# Mutating a minibinder against a DUF306 protein

The surface covered by this 75-residue minibinder consists of β-strands and adjoining loops, where leucine and methionine side chains lie among polar and charged ones. It belongs to a DUF306 domain-containing protein from Alphaproteobacteria.

Target sequence: MISSVRMVGITAMFYISGCAGVPRSTEPLVGAWIVEDIAGRGIIDYSRIELVLEYDEQLSGSTGCNLLLGRYRVDGSAMTIDVAMTTRKVCPEALMYQERVFLGAIESIDSYRFDPTGALVLQDGNQPWVLAQSHKRRP

Starting binder: ERVVIFEDRGLRIKIVGVEDPDDPDILEVEVPVFLRDRDGELEEVDFLEFEVDKAEFDEIIPRLINLIKEELLNR

Computed backbone of the complex, before any changes:
């Protein structure tokens, strides 16, 4: 359960001062995000790239071909993604290329923002790499 | 070397991790996935493979099991 987490020490102490000081830094990110653009190019029409961000900084998703699991970290607008595993299914070459570009993009970001439409933009410095829309639209 | 078997209501997920001979910090993982058919027989319905850092195996496996359950039991 624990080894990496049990260094919690006295996390409960972290600043009792602050119900008001408790950051909810992951909350605007939590949910399913459908990727629509990677490095300025659209997504292959018959494929679907998805990232699911959880409240506890866990990340899962699909590259359009393979499943992925990992983690993300957020501090203000700073954000990093660490992909811990991807499955190794073989798909047509166009999907494999798209997967490589996608994985490279998400592992190189250092920050995020939301654009005026509410889309999630994952970026490296000011360079946008991934644009994604929330999948929580009313059905 | 490492074997985890998960079963729930007709789903069986078997995870087998073996150390990579070229890098002992890496596990090569194979995951046959089974569903029980109407006759009660387990039928392999998927096969996943990946590699993962050995130190991360225990965290990743429960998360993978949940993802497979969502894909197969909740469309």
């Amino acid at each position: 359960m624990i080894s990496s987490v049990r260094m919690v020490g006295i996390t409960a102490m972290f600043y009792i001062s602050g119900c008001a000081g408790v950051p909810r830094s992951t909350e605007p990110l939590v949910g399913a995000w459908i990727v629509e653009d990677i490095a300025g190019r659209g997504i292959i029409d018959y494929s679907r790239i998805e990232l699911v961000l959880e409240y506890d900084e866990q990340l899962s998703g699909s590259t359009g071909c393979n499943l992925l699991l990992g983690r993300y970290r957020v501090d203000g607008s700073a954000m990093t993604i660490d992909v811990a595993m991807t499955t190794r299914k073989v798909c047509p070459e166009a999907l494999m290329y798209q997967e490589r570009v996608f994985l490279g993009a998400i592992e190189s970001i250092d920050s995020y923002r939301f654009d005026p439409t509410g889309a999630l933009v994952l970026q490296d410095g000011n360079q946008p790499w991934v644009l994604a829309q929330s999948h929580k639209r009313r059905p | 070397e490492r074997v985890v078997i998960f079963e729930d209501r007709g789903l069986r997920i078997k995870i087998v991790g073996v150390e990579d001979p070229d890098d002992p910090d890496i596990l090569e993982v194979e995951v046959p996935v089974f569903l029980r058919d109407r006759d009660g027989e387990l039928e392999e319905v998927d096969f996943l493979e990946f590699e993962v850092d050995k130190a991360e195996f225990d965290e990743i496996i429960p998360r993978l099991i949940n993802l497979i359950k969502e894909e197969l039991l909740n469309r």

None of these binders has been made or assayed; all structures and outcomes are predictions. Each mutant is built from and compared with the template, meaning the best design so far. Mutations always refer to the binder.

## 1. R63S

Problem: What happens when R63S puts a small serine in the helix?

Solution: The mutation is predicted to be neutral and is not kept. R63 rests against target Q58 and L69 and hydrogen-bonds to the backbone of target L59 and G70. Serine retains only the L69 contact, and binder E59 loses its salt bridge to target R71. Removing a positive charge near R71 may offset these losses.

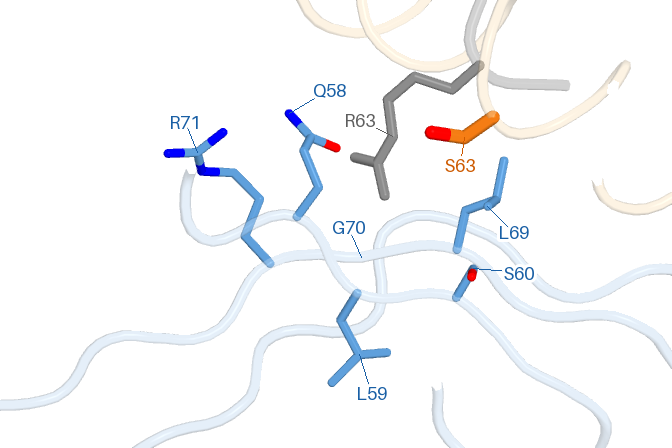
R63S, with the old side chain gray, the new one orange, and target residues including Q58, L69 and R71 blue. Only one of the repeated predictions is pictured each time, with dashes for its possible hydrogen bonds; only those that persist from model to model count as bonds in the text.

## 2. L48I, E49K and I60V

Problem: How do L48I and E49K in strand 4 fare alongside I60V in the helix?

Solution: This mutant is predicted to bind far worse. Position 48 still touches target T87, while position 60 trades target L69 and A84 for M85. K49 keeps the backbone hydrogen bond to target R88 but loses the salt bridge. Charge reversal is a plausible cause, though it is not tested alone.

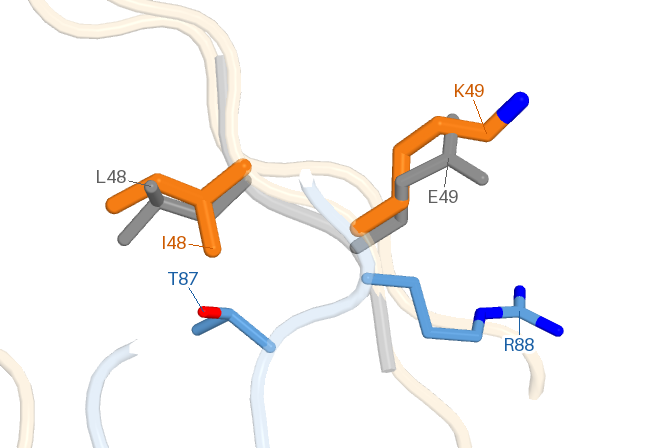
E49K and L48I beside target T87 and R88.

## 3. F50E

Problem: What does F50E, an acid for an aromatic ring in strand 4, do?

Solution: It is predicted to be strongly deleterious. F50 lies against target M85 and T87, and with glutamate the binder cannot be placed reliably. A carboxylate is probably costly to bury against their nonpolar atoms.

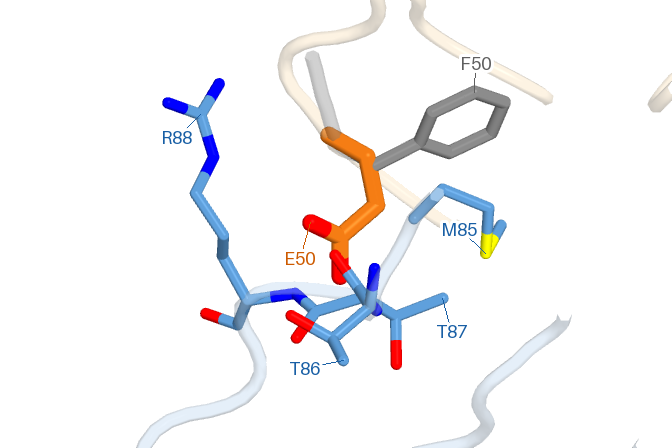
F50E laid onto the template's pose, near target M85 and T87.

## 4. L64I

Problem: Does exchanging isomers in the helix, L64I, matter?

Solution: The mutant underperforms in silico. Leucine only grazes target L69 and M85, whereas isoleucine settles against L69, which does not explain the decline. Binder R75 also comes near target K89, possibly adding repulsion.

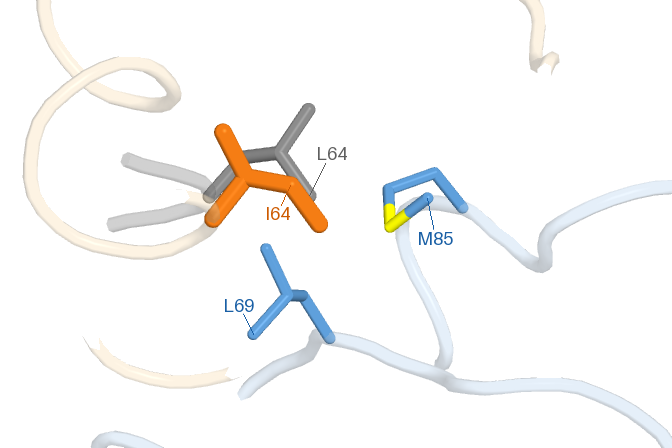
L64I with target L69 and M85.

## 5. E70Y

Problem: What follows from E70Y, near the end of the helix?

Solution: It is predicted to boost binding, and this mutant becomes the template. Glutamate has no stable partner, but tyrosine lies against target E50 and V52 and hydrogen-bonds to E50. A ring tipped with a hydroxyl seems well suited to this part nonpolar, part acidic patch. The binder also shifts, bringing its E71 against target L67 and near the like-charged target E50.

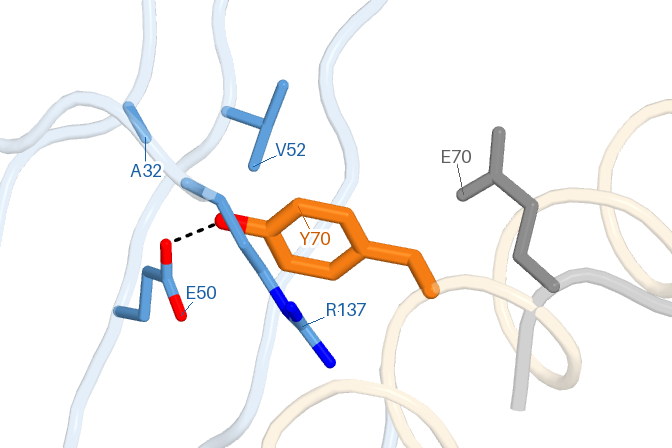
E70Y among target A32, E50, V52 and R137.

## 6. F47Y, E51P and I68D

Problem: What is the joint effect of F47Y and E51P in strand 4 and I68D in the helix?

Solution: They are predicted to diminish binding sharply. No dependable bound arrangement emerges. In the template, E51 forms a salt bridge with target R88, while F47 and I68 merely brush target K89 and L67, respectively. Proline may distort the strand and aspartate may destabilize the helix, but their effects cannot be separated.

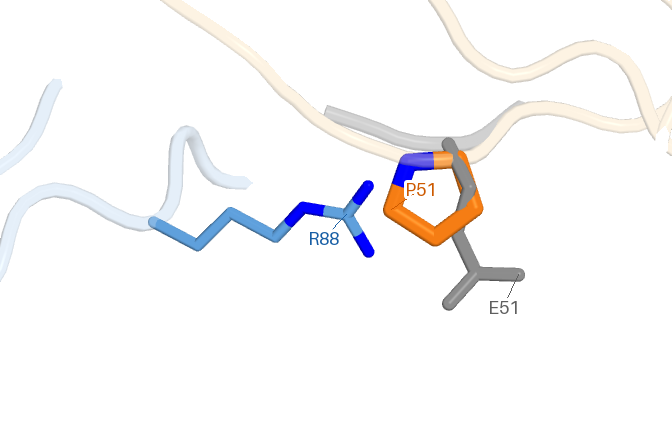
E51P superimposed on the template's pose, beside target R88.

## 7. E49L, F50L and E51Y

Problem: How does strand 4 respond to E49L, F50L and E51Y?

Solution: The mutant is predicted to bind worse. Position 49 keeps its backbone hydrogen bond to target R88, and both L49 and Y51 lean on that arginine, but its salt bridges to binder E51 and E28 disappear. L50 holds target M85 and loses T87. The added packing, including binder I60 against M85, apparently fails to compensate.

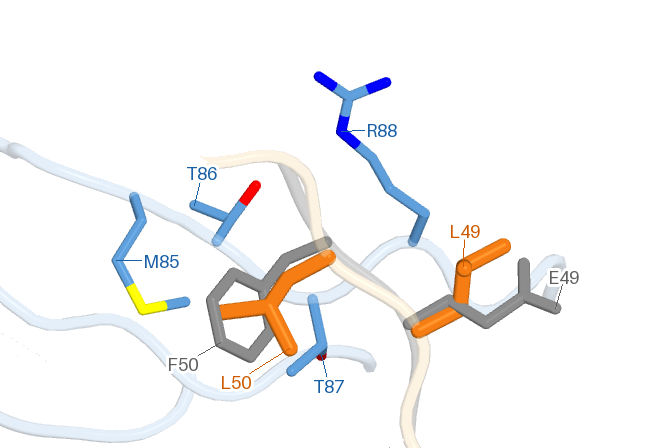
F50L and E49L along target M85 through R88.

## 8. F47Y, L64F and L67Y

Problem: What comes of combining F47Y in strand 4 with L64F and L67Y in the helix?

Solution: The combination underperforms in silico by a wide margin. Y47 has no lasting contact, F64 reaches target L67 and M85, and Y67 keeps target L67 but gives up S60 and L69. The binder moves, and its Y70 leaves target E50 and V52. Despite a new salt bridge from binder E56 to target R71, the larger rings may wedge the helix out of position.

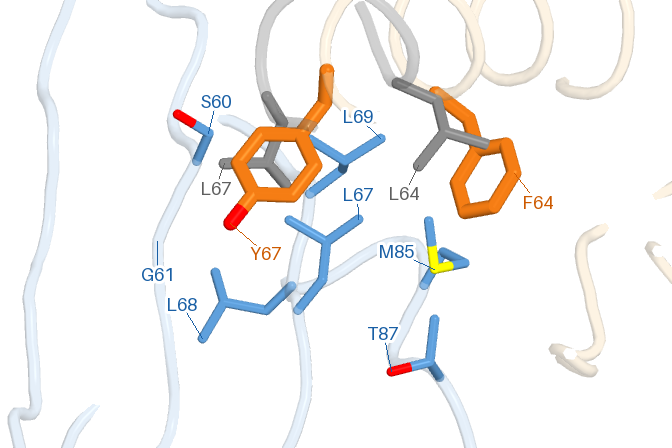
L67Y and L64F facing target S60, L67, L69 and M85.

## 9. E28Y, Y70H and R75W

Problem: How do E28Y in strand 3, Y70H in the helix and R75W at the C-terminus perform?

Solution: Together they are predicted to be deleterious. Y28 only skims target R88, where glutamate makes a salt bridge, and H70 loses tyrosine's hold on target E50 and V52 as the binder shifts. W75 removes a positive charge near target K89 but finds no partner. Either lost interaction could contribute.

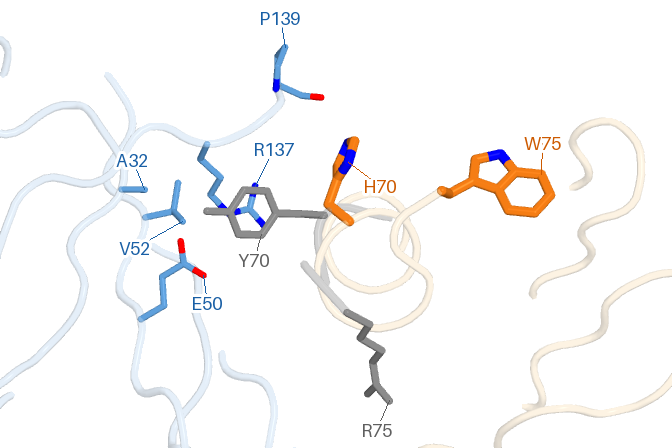
Y70H and R75W with target E50, V52, R137 and P139.

## 10. L67R

Problem: What results when L67R adds a charge to the helix?

Solution: It is predicted to be neutral, so the template stands. Leucine's packing against target S60, L67 and L69 gives way to a salt bridge with target E50, a hydrogen bond to S60 and contact with G61. The polar gains seem to balance the nonpolar losses.

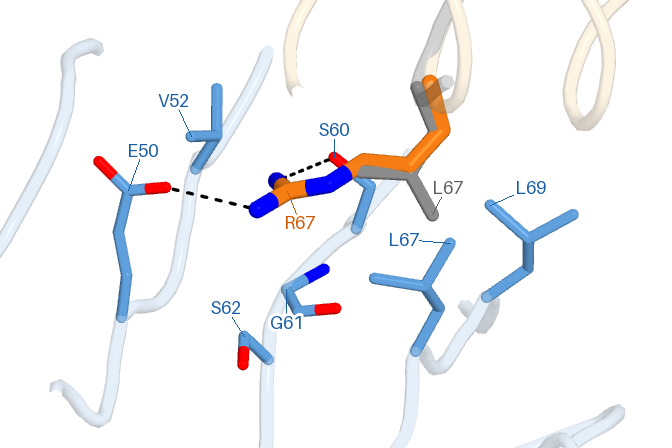
L67R near target E50, S60, G61, L67 and L69.

## 11. F50Y

Problem: What difference does the extra hydroxyl of F50Y make in strand 4?

Solution: It is predicted to diminish binding. The ring still meets target M85 but no longer T87. The leucine in mutant 7 loses the same contact, suggesting that phenylalanine is better at spanning these residues.

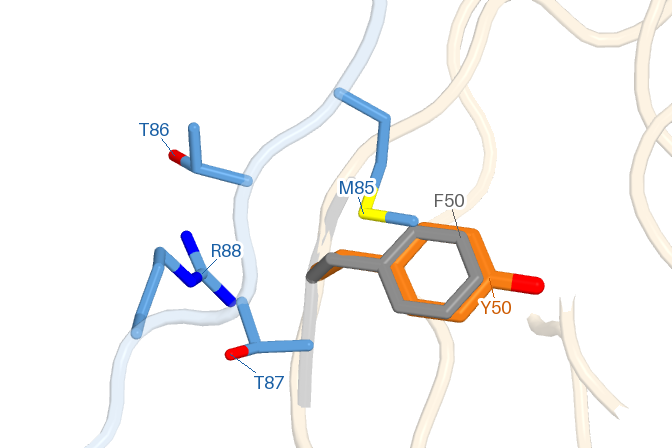
F50Y beside target M85 and T87.

## 12. Y70K

Problem: How does lysine compare with tyrosine in the helix mutation Y70K?

Solution: This mutant is predicted to bind worse. Despite its opposite charge, lysine makes no salt bridge with target E50, and it scarcely reaches V52. Losing tyrosine's packing and hydrogen bond is the likely cost.

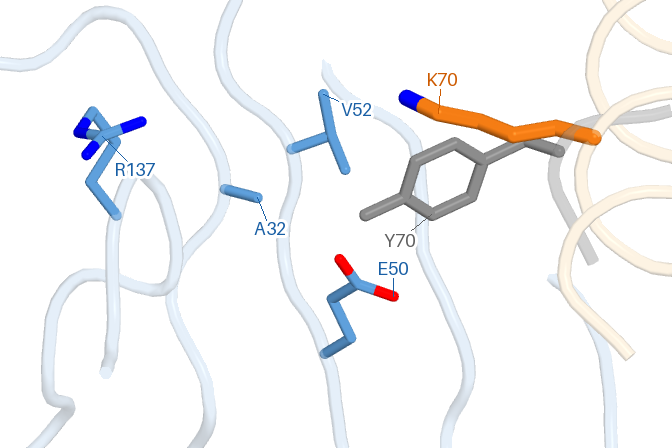
Y70K with target A32, E50, V52 and R137.

## 13. E51Q

Problem: What happens when E51Q turns a strand 4 acid into an amide?

Solution: The mutant matches the template in silico and is not adopted. The salt bridge to target R88 gives way to glancing contacts with target A84, M85 and R88. That bridge appears dispensable, perhaps because binder E28 still pairs with the arginine.

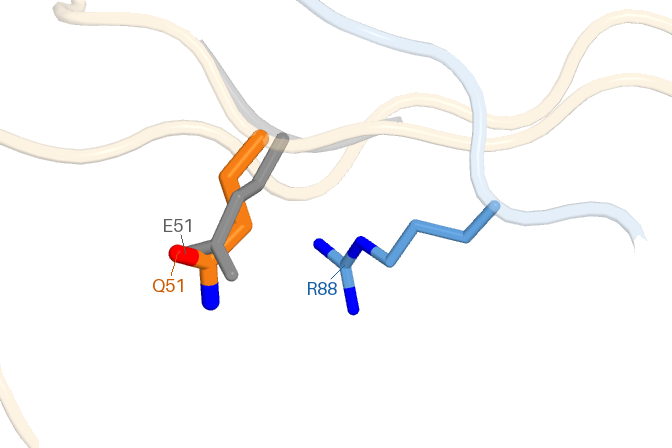
E51Q next to target R88.

## 14. D46Y

Problem: What is the effect of D46Y, earlier in strand 4?

Solution: It is predicted to be deleterious. Aspartate forms a salt bridge with target K89, while tyrosine only brushes target L67. Binder L48 gains contact with that leucine too, but this seems a poor exchange for the charge pair.

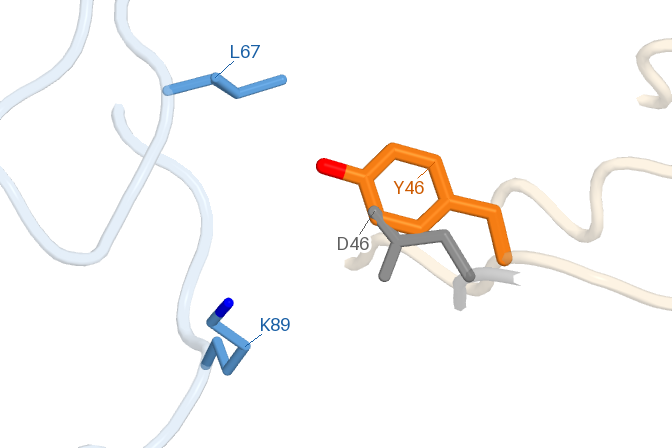
D46Y with target L67 and K89.

## 15. E1Q, R63Q and L67R

Problem: How does E1Q at the N-terminus fare with R63Q and L67R in the helix?

Solution: The mutant outperforms the template in silico and replaces it. Position 1 has no persistent contact either way. Q63 preserves arginine's packing on target Q58 and L69 and its hydrogen bonds to the L59 and G70 backbone, without a positive charge near target R71. R67 forms a salt bridge with target E50, hydrogen-bonds to S60 and lies across S60, G61 and L69.

The binder shifts, its L64 taking over from I60 against target L69 and its E56 nearing the like-charged target D82. Since L67R alone is predicted to be neutral, the helix mutations may cooperate, but no single mutation can be credited.

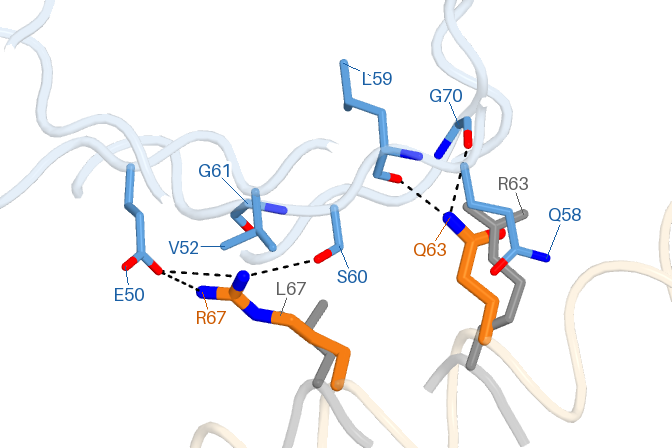
L67R and R63Q among target E50, Q58, L59, S60, G61 and G70.

## 16. I60L

Problem: Does moving a side-chain branch in the helix, I60L, matter?

Solution: The mutation is predicted to be neutral and is not retained. Isoleucine lightly touches target L69 and A84, while leucine sits more firmly against L69. The extra packing brings no evident advantage.

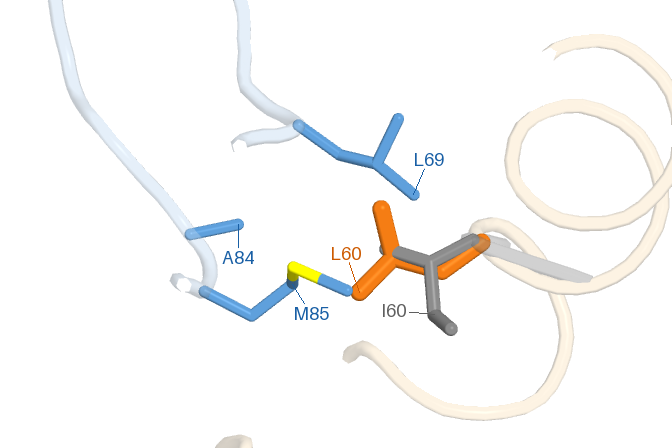
I60L near target L69, A84 and M85.

## What the target wants

The best design is mutant 15, carrying E1Q, R63Q, L67R and Y70 from E70Y. It is predicted to bind far better than the starting binder, with a confidently modelled interface.

Final binder: QRVVIFEDRGLRIKIVGVEDPDDPDILEVEVPVFLRDRDGELEEVDFLEFEVDKAEFDEIIPQLINRIKYELLNR

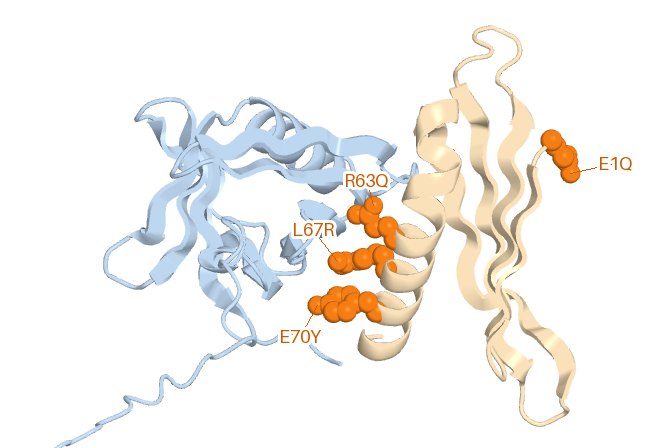
The final complex, with the target pale blue, the binder pale orange and side chains that differ from the start as orange spheres.

Along strand 4, the predictions favor a backbone hydrogen bond from position 49 to target R88, leucine at 48 against target T87, and phenylalanine at 50 across target M85 and T87. They also favor acids facing the target's basic loop: D46 for target K89 and probably E28 for target R88, although the charge at 51 can be spared.

On the helix, they favor tyrosine at 70 against target E50. They also favor, as part of one set of mutations, glutamine at 63 to bond to the target backbone and arginine at 67 to reach target E50 and S60. Leucine is preferred to isoleucine at 64, while either serves at 60.

The predictions argue against glutamate or tyrosine at 50, lysine at 70 and tyrosine at 46. On the weaker evidence of combined mutations, they also discourage stripping or reversing the negative charge around target R88, proline in strand 4, aspartate at 68, histidine at 70, and aromatic rings at both 64 and 67.